Engineer: The target is ribosomal protein S18-alanine N-acetyltransferase from Actinomycetota, or possibly one domain of it: MKIDQVNIRALTPADIDSIMSIDAVSFVEAWTRTLWEKELSRSDRVYLAVSLKEQLIGYVGGLVIEKDFHITTIATKPDFRSQGVASFLLQALLKELIQMPEEIDGVTLEVRASNESAKALYRKFGFAPVGIRRGYYQSNGEDALIMWLHGLSKTSFLTKLQHAENLLALESDIQGVS

The starting design is a 67-residue minibinder: MTKEEQLKEFDKIVEANRKLLKSKYEKKGLDLDATIEYKRNDFENGRDLEEVLFDLESGLIYIERLQ

The two are predicted to dock like this:
């Protein structure tokens, strides 16, 4: 699969069946249809999709709280994992956030303490580990690592974003955030 | 500084500020001891003292902003 053959767009309710198919094999605690319907109906949310030939292959999204964007979920279809899709989704999201009229200065997320590939990916984008929530994931009692990217509108961030683009061919396997 | 010296300095800074750090972390539902253990392991991954202290400071800023 060539990354230049994918399309970035907003997620819509028409995507929910495809989202739930990805979620079923990506997360132990997948979101319900009702939660997806509510999230995609909210105007204070940002959800982006990547498709290949009209097939949904990944998505990312969340909400703004004050000056920070909280990534609530990110997933890649299993057959397309380790092909840079998660990196592409993060890059697209961060570029959109920089351009929003809201003055967004930071991005935060939760990641399973055991998810080494996701943590490494987030570090390359400039996220720093800021704290641990014990037992956050109810299915197995796993801890969450809270990561935060600060200084979204700064020139040095644009340099970090270019570095992430140069790593698009690097594989990453992102399991859900929250 | 060697990794051992950096760990010792990091631990010294944490201990000198333990009450303040614990109070701020617990108010936000974060576990200070688990967080410090994670940061100590970062030295094994090649991060230096300046980077680890920056991450600790970032955590305090995060905690104060997301009340």

How does it sit?

Analyst: All structures and outcomes here are computed predictions, untested by experiment. The binder's first helix, the following loop and its second helix hydrogen-bond to the backbone of the target strand running from Pro129 to Arg133. Binder Asp42 and Asp55 pair with target Arg123, while Ile61, Tyr62 and Arg65 on the binder's third helix gather around target Trp148.

Engineer: If we swap in R65W, does the binder hold on any differently?

Analyst: Yes, it is predicted to hold far less well. Binder Arg65 forms salt bridges with target Asp68 and Asp105 while lying against Trp148. The variant has no reliable pose, probably because neutral tryptophan cannot complement those acids.

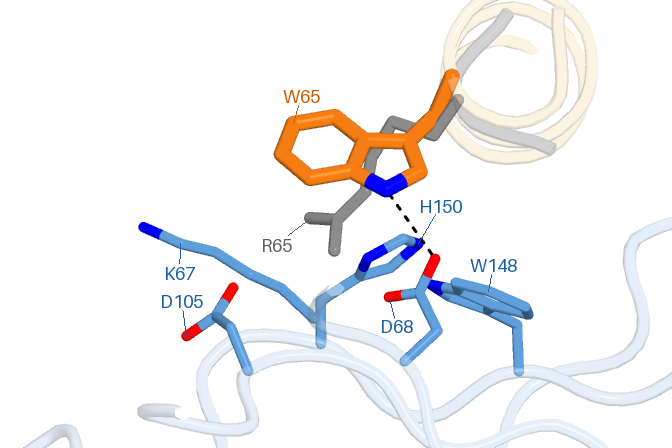
R65W, with the old side chain gray, the new one orange, and target residues including Asp68, Asp105 and Trp148 blue. Each close-up shows one of several predicted models, with close polar atoms joined by dashes; the text goes by what most predictions agree on, which may be fewer bonds.

Engineer: Would A34M hurt how the binder sticks?

Analyst: Yes, it's predicted to hurt badly. Ala34, on the binder's second helix, rests against target Ile132. Methionine leaves the placement uncertain, suggesting little room for a long side chain.

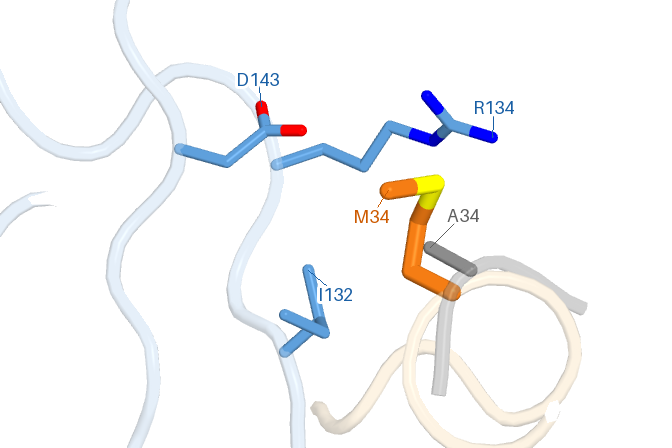
A34M, overlaid on the earlier pose, with target Ile132, Arg134 and Asp143.

Engineer: Summarise what Y62H does to binding.

Analyst: Greatly reduced binding is predicted. Binder Tyr62 covers target Thr108, Val130, Ile146 and Trp148. No dependable arrangement emerges with histidine, whose smaller, more polar ring may suit this largely hydrophobic patch poorly.

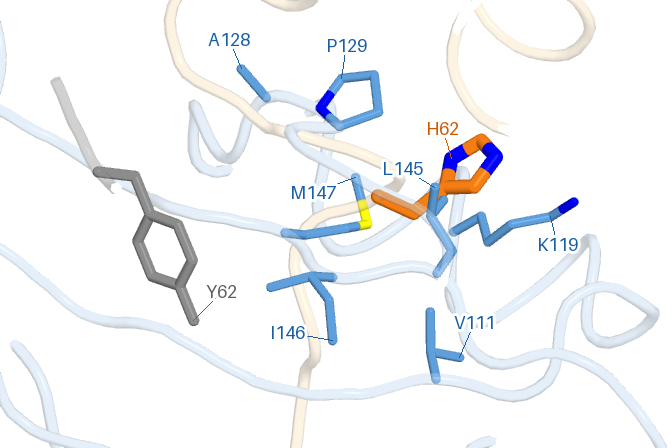
Y62H, overlaid on the earlier pose, with target residues including Pro129 and Ile146.

Engineer: Can A34W be regarded as beneficial?

Analyst: No, it is computed to be highly detrimental. A bulky ring replaces the methyl group touching target Ile132, and the binder cannot be placed reliably. Together with methionine, this suggests a size limit.

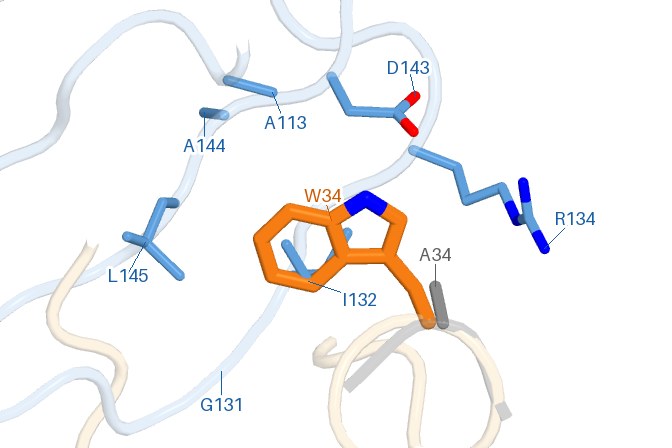
A34W, overlaid on the earlier pose, with target residues including Ile132, Arg134 and Leu145.

Engineer: Does D55Q strengthen binding?

Analyst: No, predicted binding gets much weaker. Asp55, on the binder's third helix, forms a salt bridge with target Arg123 and touches Ala128. Glutamine is polar but uncharged, and the pose becomes doubtful, so the charge probably matters, although the added length could too.

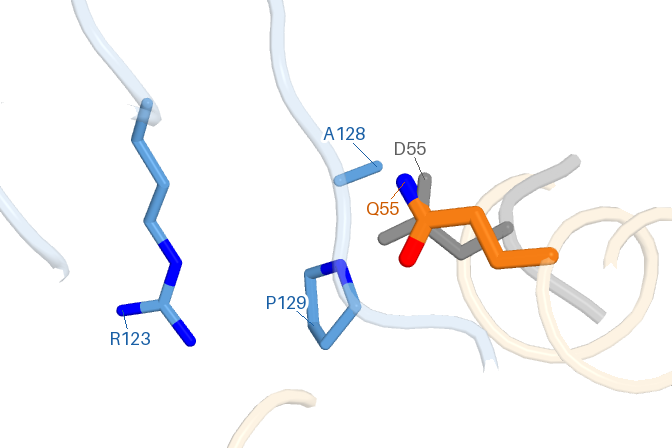
D55Q with target Arg123, Ala128 and Pro129.

Engineer: Is binding enhanced by T35M?

Analyst: No, it is expected to be sharply diminished. Thr35, on the binder's second helix, sits against target Gly131 and hydrogen-bonds to the Ile132 backbone. Methionine lacks the hydroxyl and needs more room, either of which could explain why no convincing complex appears.

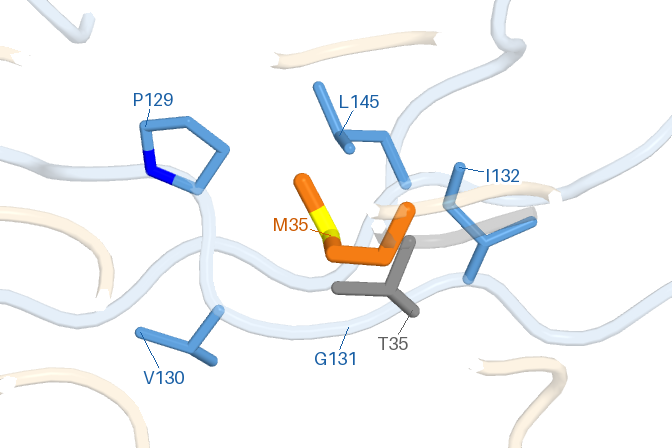
T35M with target residues including Gly131 and Ile132.

Engineer: With L30F, does the binder hold on any differently?

Analyst: Yes, it is predicted to hold on better. Leu30, in the binder's loop, touches target Gly131 and Arg133. Phenylalanine keeps both and reaches Ile132 and Ile146, so its broad ring plausibly buries more hydrophobic surface. This becomes the best design so far, and the next step builds on it.

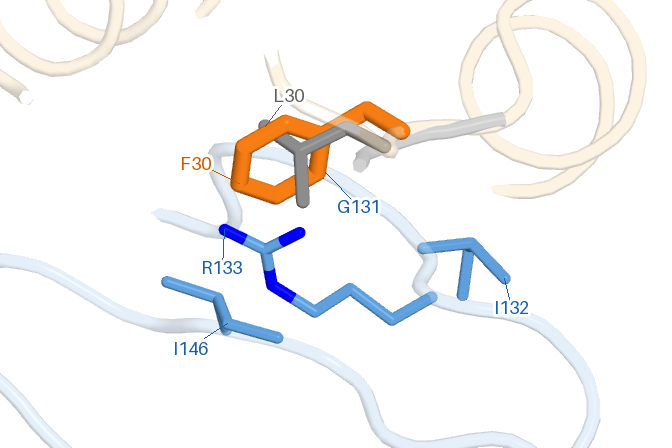
L30F with target Gly131, Ile132, Arg133 and Ile146.

Engineer: Would G29D hurt how it sticks?

Analyst: Yes, a large loss is predicted. The backbone of binder Gly29 hydrogen-bonds to target Arg133, whereas the variant finds no trustworthy pose. An acid near arginine sounds attractive, but this loop may need a backbone conformation that only glycine adopts easily.

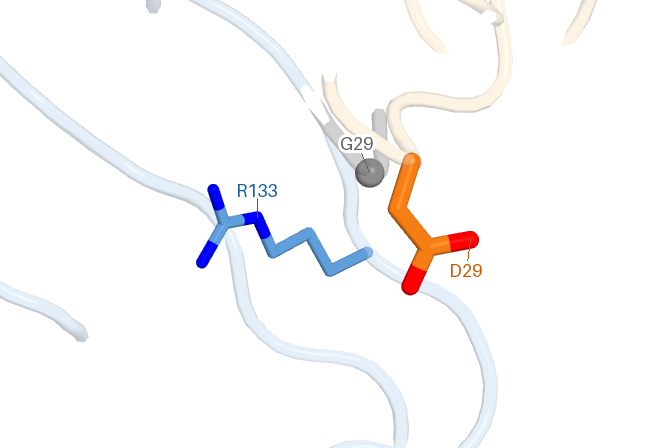
G29D with target Arg133.

Engineer: What is the binding consequence of D31M?

Analyst: Much reduced binding, as modelled. Binder Asp31, in the same loop, makes a backbone hydrogen bond with target Ile132 and lies against Arg134 in a salt bridge. Methionine cannot supply that charge, a likely reason its docking is uncertain.

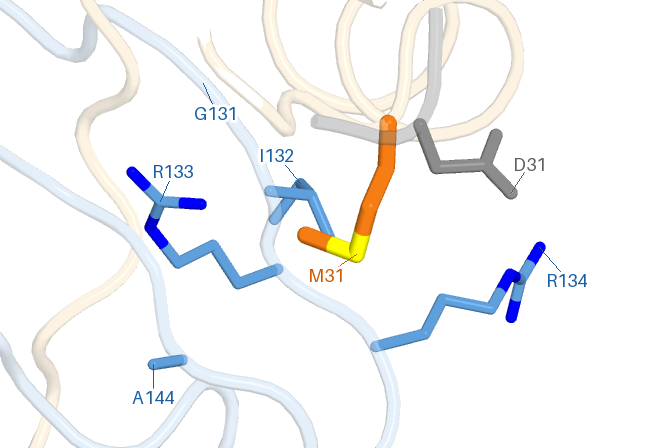
D31M, overlaid on the earlier pose, with target residues including Ile132 and Arg134.

Engineer: Is I63Y beneficial for engaging the target?

Analyst: No, it is predicted to be strongly detrimental. Ile63, on the binder's third helix, only grazes target Val130, and tyrosine makes no consistent contact. Binder Gly29 also loses its bond to target Arg133, and binder Tyr62 its contact with target Thr108, so the larger ring may shift how the binder sits.

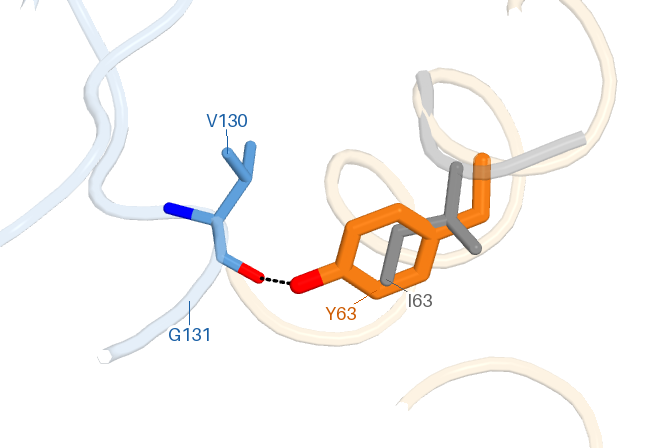
I63Y with target Val130 and Gly131.

Engineer: Does D42E strengthen binding?

Analyst: Yes, it strengthens predicted binding. Either acid at this position on the binder's second helix pairs with target Arg123, but glutamate's extra reach may ease the geometry. Elsewhere, binder Gln67 gains packing and a hydrogen bond with target Glu66. L30F/D42E is now the best design so far.

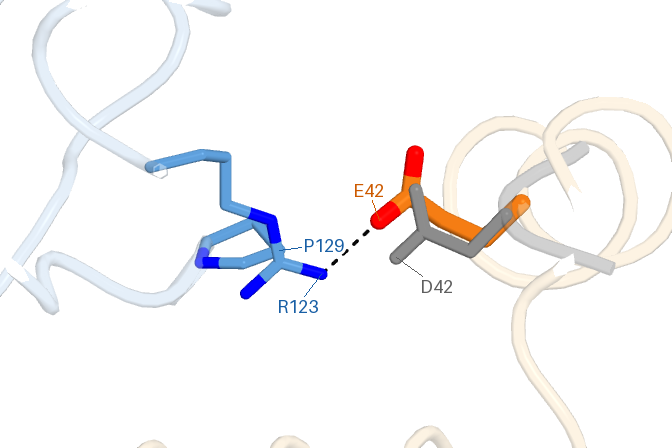
D42E with target Arg123 and Pro129.

Engineer: Is binding enhanced by G59M?

Analyst: No, modelled binding is diminished. Gly59, on the binder's third helix, scarcely meets target Val130. Methionine does settle against it, but binder Phe30 loses target Val130 and Gly131, and binder Gly29 loses its bond to target Arg133. Added bulk here seems to displace the loop.

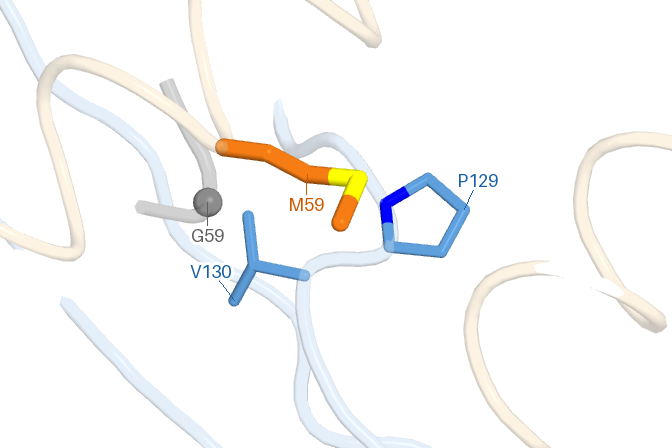
G59M with target Pro129 and Val130.

Engineer: If we swap in F43L, does the hold change?

Analyst: Yes, the binder is expected to hold on better. Neither residue at this second-helix position touches the target consistently. Binder Arg47 picks up packing against target Arg123, while binder Gln67 stops packing against target Glu66, which doesn't clearly explain the gain. The mutation joins the best design so far.

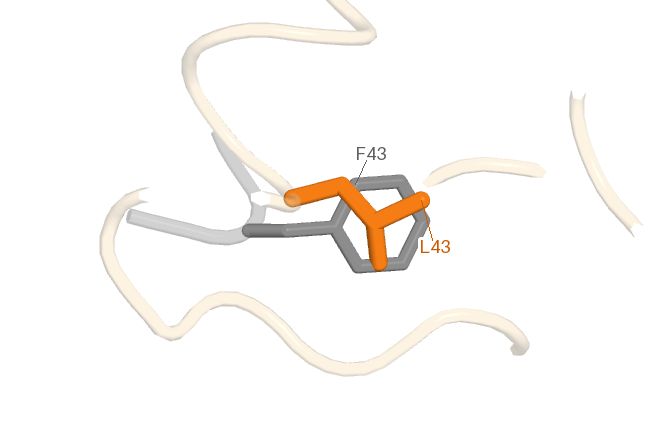
F43L, with no target residue close enough to be drawn.

Engineer: Would going back with E42D hurt?

Analyst: Yes, it's predicted to hurt. The salt bridge to target Arg123 survives, but binder Tyr38 loses contact with target Ile132 as binder Asp55 gains one with target Pro129. This again suggests that the longer acid seats the helix better, and Glu42 stays.

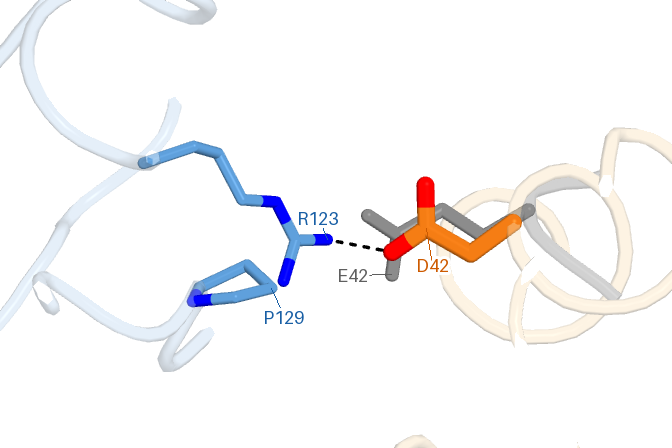
E42D with target Arg123 and Pro129.

Engineer: Summarise the effect of R47W.

Analyst: Reduced binding is predicted. Arg47, in the binder's second loop, lies against target Arg123 despite their like charges. Tryptophan keeps the contact without the repulsion, yet binder Phe30 and Ile63 both lose target Val130. A shift in seating may outweigh any electrostatic relief.

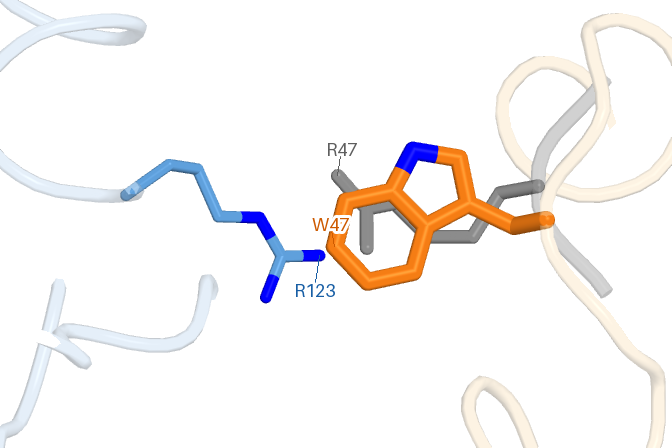
R47W with target Arg123.

Engineer: Which design comes out best overall?

Analyst: L30F/D42E/F43L, which ranks far above the start and has a confidently predicted interface: MTKEEQLKEFDKIVEANRKLLKSKYEKKGFDLDATIEYKRNELENGRDLEEVLFDLESGLIYIERLQ

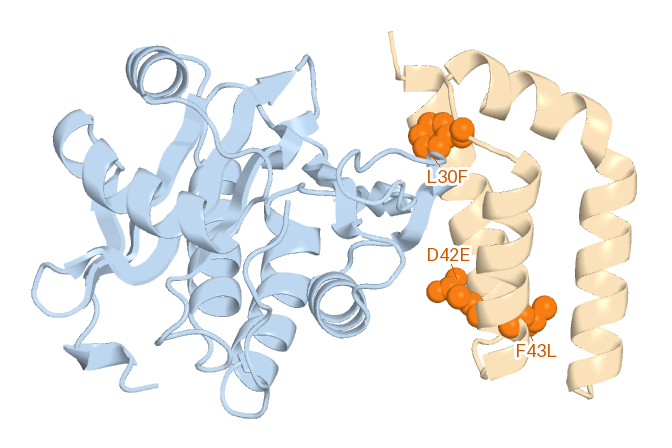
The final complex, with the target pale blue, the binder pale orange, and the L30F/D42E/F43L side chains as orange spheres.

Engineer: What does this target want from a binder?

Analyst: The predictions favor a close fit along the target's Pro129 to Arg133 strand, with hydrogen bonds from binder Tyr25, Thr35 and Lys39 and packing from Tyr38. Nearby, the binder does best with glycine at 29, an aromatic ring at 30, a small side chain at 34, and Asp31 facing target Arg134.

Target Arg123 favors acids at binder positions 42 and 55, with glutamate preferred at 42. Around target Trp148, the predictions favor binder Tyr62 for packing and binder Arg65 for the neighbouring target acids. Leucine beats phenylalanine at binder position 43, apparently indirectly.

They disfavor removing the binder's paired charges or adding bulk at 34, 35, 47, 59 or 63. A new contact at one spot can come with losses elsewhere, so each mutation needs judging across the whole interface.